The target is Prophage Lp2 protein 33.

Target sequence: MKYRKKPVVVEAVQFVDTEESILKLSELGLDPVKIDYDVPDSPILKIETLEGLMIATEGDYIIKGVQGEFYPCKPDIFAETYEETEE

Starting binder sequence: NNLSEKEVIEKVKNEIRELSKKYAKIILEKIKKHPSEMKKIIKKEMILAWLRSKHIIVKYAKKYGLSNKVVRKLSNFAGIVGAALLAYILASQ

Predicted structure:
Amino acid sequence: MKYRKKPVVVEAVQFVDTEESILKLSELGLDPVKIDYDVPDSPILKIETLEGLMIATEGDYIIKGVQGEFYPCKPDIFAETYEETEE
Amino acid sequence: NNLSEKEVIEKVKNEIRELSKKYAKIILEKIKKHPSEMKKIIKKEMILAWLRSKHIIVKYAKKYGLSNKVVRKLSNFAGIVGAALLAYILASQ
Repeated sequence: MKYRKKPVVVEAVQFVDTEESILKLSELGLDPVKIDYDVPDSPILKIETLEGLMIATEGDYIIKGVQGEFYPCKPDIFAETYEETEE
Repeated sequence: NNLSEKEVIEKVKNEIRELSKKYAKIILEKIKKHPSEMKKIIKKEMILAWLRSKHIIVKYAKKYGLSNKVVRKLSNFAGIVGAALLAYILASQ
């Protein structure tokens, strides 16, 4: 049996190591202490999910799902699957 | 450079402490001007203070070739200083 997922509008913020992006991530509900700077040239954002730890790198979009869950999306995939909306 | 790893670590810790003192003044001044926005001010400025502490650590790690283990220890120190800053601000209210 095939199914079609109901369409939803979600919030997303592009992860970049700037004050503006990180403040927007905090407004979205992400804890900025989850950004790992252990490798100075490659900050990563650690996202804990029920399925395990997911890693976002700079340029990835962080999407807030309808139940408040966060997940990363590569920028090329984001561009192919999401479009800006005024809603 | 002639600085030992121990001297670099202490230099970074001192810069983080000075940053915390700066943000204590900023936060208290902003709360005084806009007391109804206290929680919003604290949240925003604490995030900025934490982020700038991490960038201090990254700057010195790149300049002096600090190991990831040392970077992690300095990051933990920054967390402790941040918690002390928050406690100080809340106790002042």

Nothing here has been measured: every structure and every effect on binding is a computed prediction.

## Positions 52 and 58

What happens when the binder's second helix takes R52K + V58Y? The pair is expected to hurt relative to the starting design, which remains the reference. There, R52 forms a salt bridge with target E19, and V58 rests against target Y37 and P40. The mutant cannot be placed on the target with confidence. Lysine may reach E19 less well, or tyrosine may crowd the target's loop, but the two effects cannot be separated.

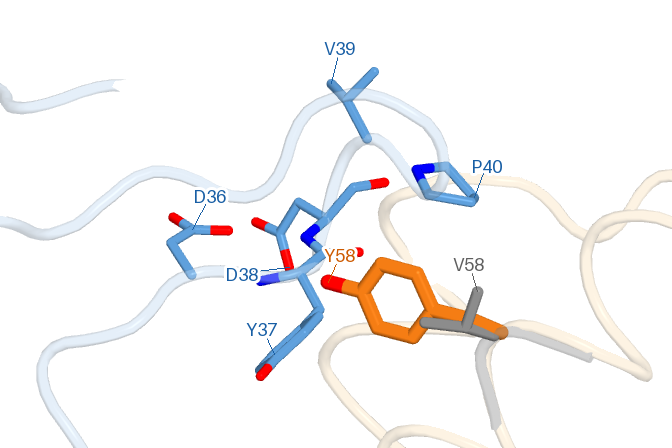
V58Y, laid onto the earlier design's pose, with the old side chain gray, the new one orange and target residues D36 to P40 blue. Each close-up shows one of several predicted models, with close polar atoms joined by dashes; the text counts only contacts that most of the models share.

## Position 50

Can isoleucine stand in for tryptophan, as in W50I? This mutant is predicted to bind worse. In the reference, W50 reaches from the second helix to target P32, V33 and Y37, while with isoleucine no reliable pose emerges. Both side chains are hydrophobic, but the smaller one probably cannot cover the same surface.

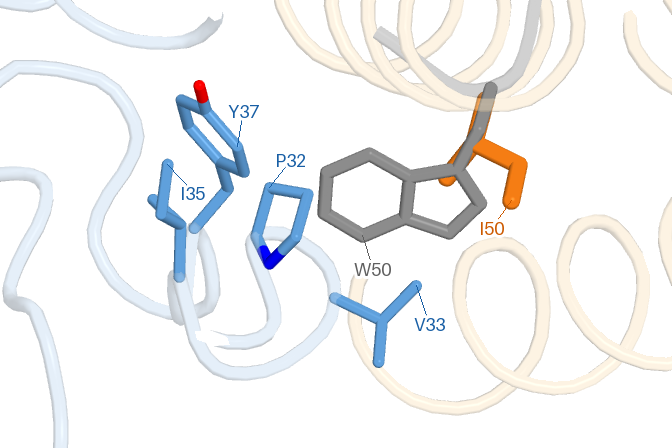
W50I beside target P32, V33, I35 and Y37.

## Position 48

What about adding bulk to the same helix with L48F? That is predicted to diminish binding. The binder's L48 lies against E19 and L23 on a target helix, and the fit becomes uncertain with phenylalanine. A rigid ring may be hard to accommodate where the two helices meet.

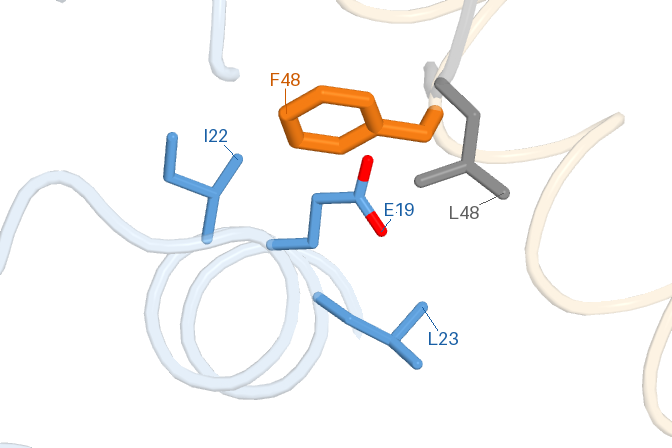
L48F with target E19, I22 and L23.

## Position 55

Does it matter if one ring replaces another, as in H55F? The mutation is predicted to be harmful. On the second helix, H55 makes a hydrogen bond to target D17, which phenylalanine's ring cannot do. Losing that polar link may be why the mutant has no well-defined placement.

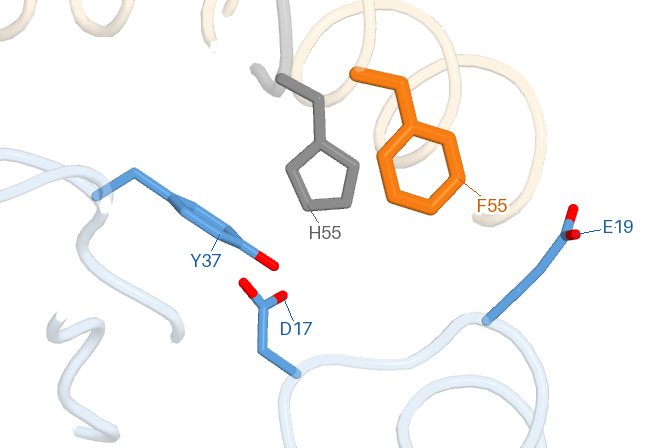
H55F near target D17, E19 and Y37.

## Position 54

How does K54R fare next door, given that it keeps the positive charge? It is expected to give a weaker binder. K54 leans on target Y37 without forming a salt bridge, and with arginine the complex is no longer modelled convincingly. Perhaps the broad, charged head of arginine fits poorly in a spot that mainly uses lysine's hydrocarbon stem.

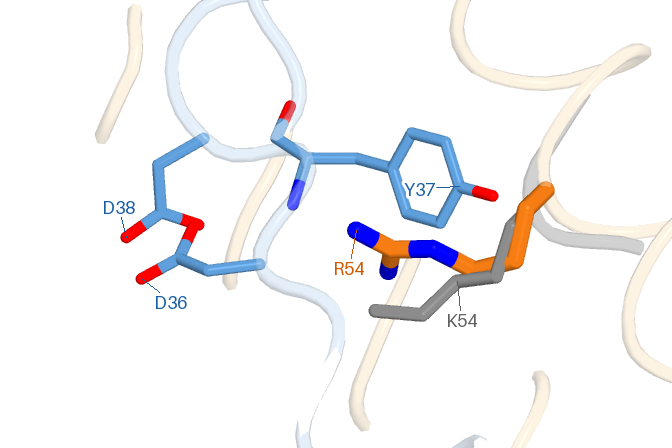
K54R alongside target D36, Y37 and D38.

## Positions 50 and 61

Suppose one side chain of the second helix shrinks and another grows: what does W50L + A61W do? It is expected to hurt. The binder loses the ring that meets target P32, V33 and Y37, and gains one where A61 only grazes target P40. No dependable pose results. The outcome echoes W50I, although the added bulk at 61 could also be responsible.

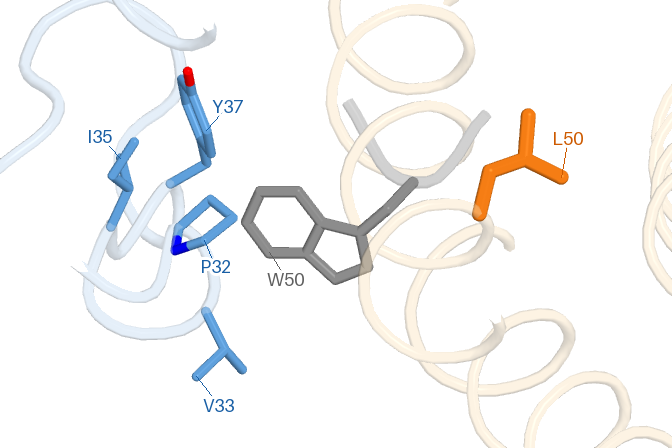
W50L with target P32, V33, I35 and Y37.

## Position 68

What does N68Y do on the binder's third helix? The mutant is predicted to bind worse, so the starting design is still the reference. N68 only brushes target D38 and V39, yet tyrosine leaves the binder's placement in doubt. Such faint contacts do not explain the result.

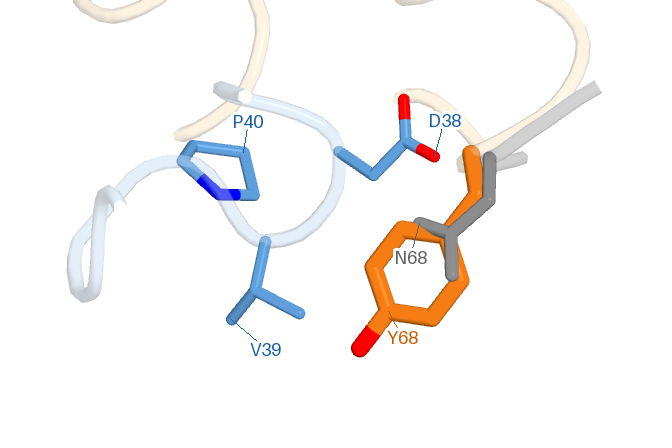
N68Y next to target D38, V39 and P40.

## Position 51

Back on the second helix, what should we expect from L51Y? It is predicted to boost binding, and this mutant becomes the reference. Leucine touches target E19 and I22. Tyrosine keeps those contacts, extends to target D17 and T18, and makes a hydrogen bond to the backbone of D17. It seems to suit the place where a target loop meets a helix, offering a ring for packing and a hydroxyl for the polar groups beyond.

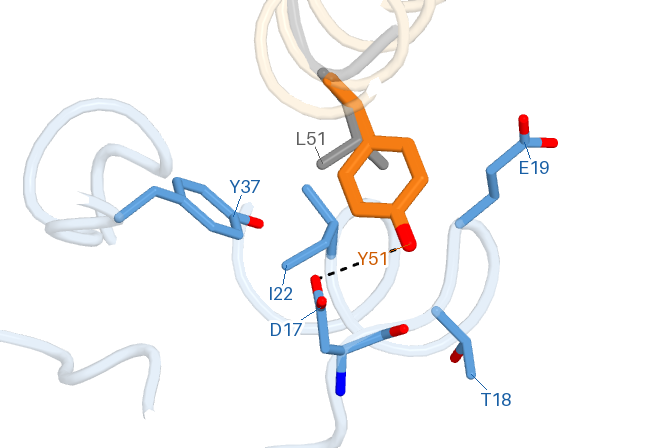
L51Y among target D17, T18, E19, I22 and Y37.

## Position 54 again

With Y51 in place, what comes of K54M? This mutant is predicted to bind far better and takes over as the reference. Methionine sits against target Y37, as lysine does, but it is uncharged. A likely reason for the gain is that it covers the ring without the cost of drawing a charge away from water, which would also fit the K54R result.

Contacts shift elsewhere too. The binder's Y51 gains a hydrogen bond to the backbone of target T18, while its I47 lets go of target L23 and P32 and its W50 leaves P32.

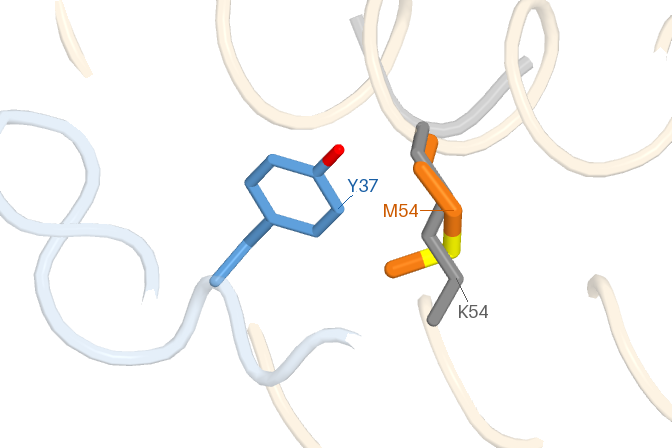
K54M beside target Y37.

## Position 62

What if K62D reverses a charge near the end of the second helix? The reversal is predicted to be harmful and is not kept. K62 lies against target P40 and D41 and forms a salt bridge with the latter. Aspartate puts a negative charge close to D41 instead, presumably turning attraction into repulsion.

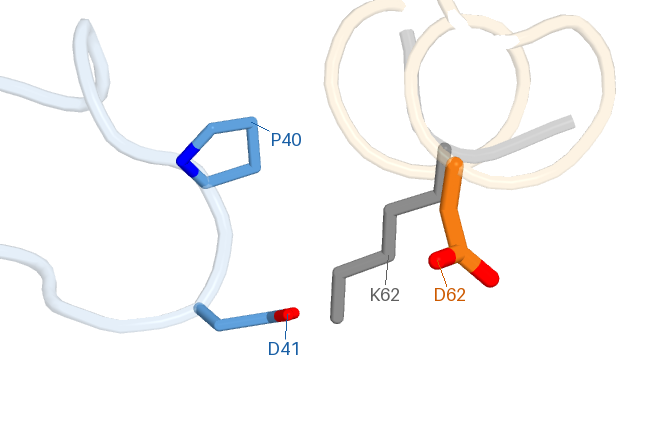
K62D with target P40 and D41.

## Position 31

Does trimming a side chain on the first helix with I31V make a difference? Predicted binding is about the same, and the reference keeps I31. Neither isoleucine nor valine has a lasting contact with the target, so the lost carbon probably matters little to the interface.

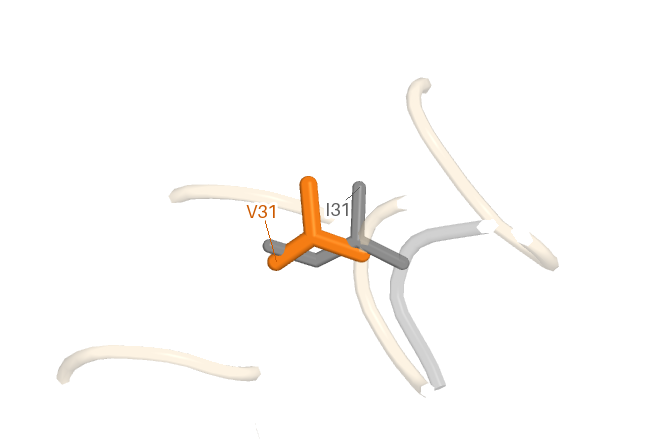
I31V, with no target residue close enough to be drawn.

## Positions 48 and 51

How does the second helix respond to L48V + Y51R? The mutant is expected to be a far weaker binder, and no trustworthy pose is found. In the reference, L48 meets target E19 and L23. Y51 lies against target D17, T18, E19 and I22, with hydrogen bonds to the D17 side chain and the backbone of D17 and T18. Valine may be too short, and arginine may be a poor substitute for the ring despite the nearby acids. Neither can be blamed alone.

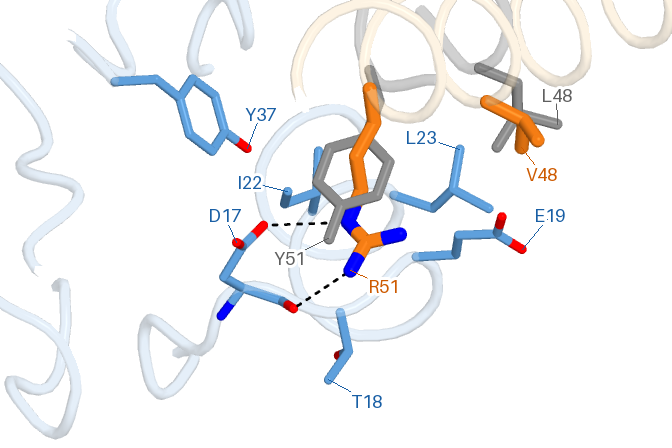
L48V + Y51R among target D17, T18, E19, I22, L23 and Y37.

## Position 62 again

And if the charge at 62 stays positive, with K62R? The mutation is predicted to be harmless but brings no clear gain, so K62 stays. Arginine preserves the salt bridge with target D41 and trades lysine's packing for a hydrogen bond to the backbone of target P40. Taken with K62D, this suggests that charge matters more here than exact shape.

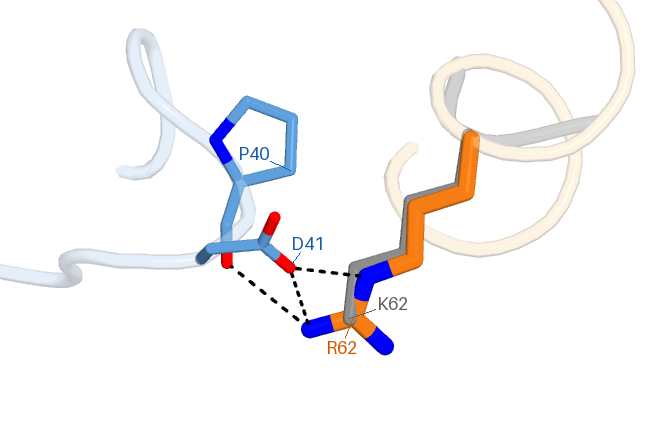
K62R near target P40 and D41.

## Positions 68 and 71

What does N68K + V71I do on the third helix? The pair is expected to help, and both mutations enter the reference. K68 settles against target D38, which asparagine scarcely reaches. I71 keeps valine's contact with D38 and extends to target P40. Fuller coverage of this loop is a plausible cause, and lysine may suit its acidic character better than tyrosine does, although K68 shows no salt bridge. Neither mutation is tested alone, so the credit belongs to the pair.

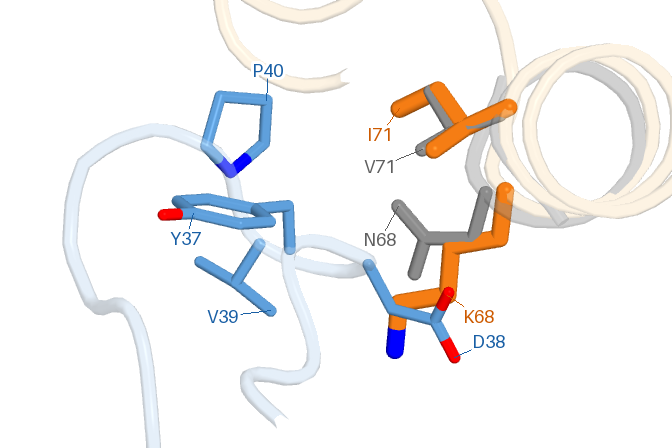
N68K + V71I beside target Y37, D38, V39 and P40.

## Position 58

Threonine is shaped much like valine, so how does V58T fare on the second helix? It is predicted to diminish binding, and V58 stays. Valine touches target Y37, while threonine touches both Y37 and P40. The binder's I47 regains target L23 and P32, and its W50 regains P32. However, W50 loses target I35, and binder H55 loses its packing and hydrogen bond with Y37. A hydroxyl here may unsettle the arrangement around Y37 by more than the recovered contacts can repay.

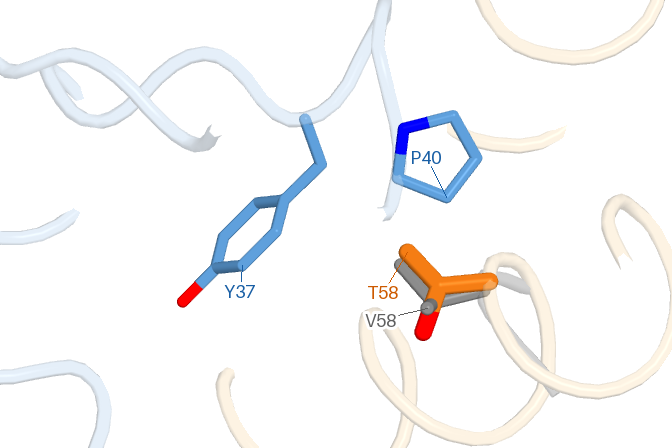
V58T with target Y37 and P40.

## Position 55 again

What follows when H55L puts an aliphatic side chain at 55? The mutant is predicted to bind worse and is set aside. In the current reference, H55 makes hydrogen bonds to target D17 and Y37 and also rests on Y37. Leucine holds no consistent contact with the target, and binder Y51 loses its hydrogen bond to the backbone of target T18. As with H55F, a purely hydrophobic side chain seems unable to do histidine's job.

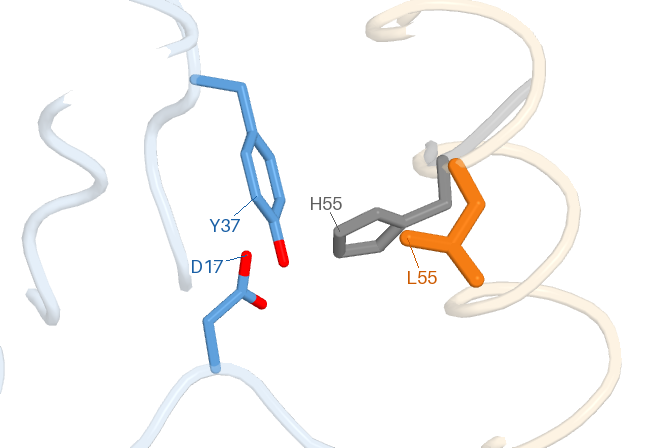
H55L near target D17 and Y37.

## What the target wants

The best design of the series carries L51Y + K54M + N68K + V71I. It is predicted to bind far better than the starting design, and its interface is modelled with confidence.

Its sequence: NNLSEKEVIEKVKNEIRELSKKYAKIILEKIKKHPSEMKKIIKKEMILAWYRSMHIIVKYAKKYGLSKKVIRKLSNFAGIVGAALLAYILASQ

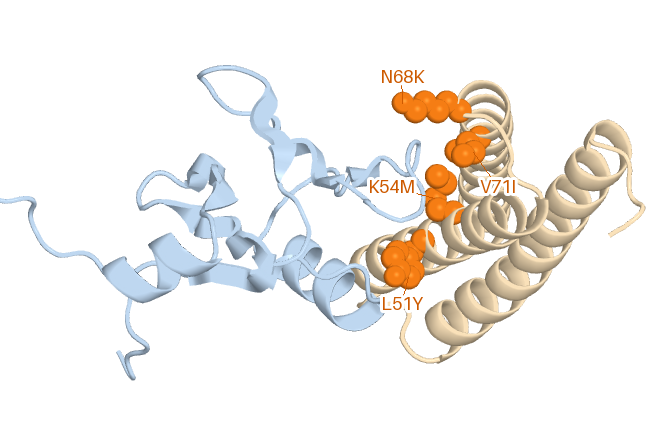
The whole final complex, with the target pale blue, the binder pale orange and the side chains that differ from the start as orange spheres.

The predictions favor a binder whose second helix engages both the target's D17 to L23 stretch and its Y37. The clearest preferences are a tyrosine at binder position 51, which combines packing with hydrogen bonds, and an uncharged methionine at 54, against Y37. Around these, they favor a hydrogen-bonding histidine at 55, a small nonpolar valine at 58, leucine at 48 and the broad ring of tryptophan at 50.

Opposite the target's acids, the favored design places positive side chains: R52 by E19, lysine or arginine at 62 by D41, and R72 by D38. The binder's K68 and I71, favored as a pair, add packing along the target's loop at D38 and P40. Binder R72 is never varied, nor is K44, which touches target L23, so their importance is untested.

The predictions argue against a negative charge at binder position 62, a positive one at 54, threonine at 58 and purely hydrophobic replacements at 55. They also disfavor a smaller aliphatic side chain at 50, phenylalanine at 48 and tyrosine at 68.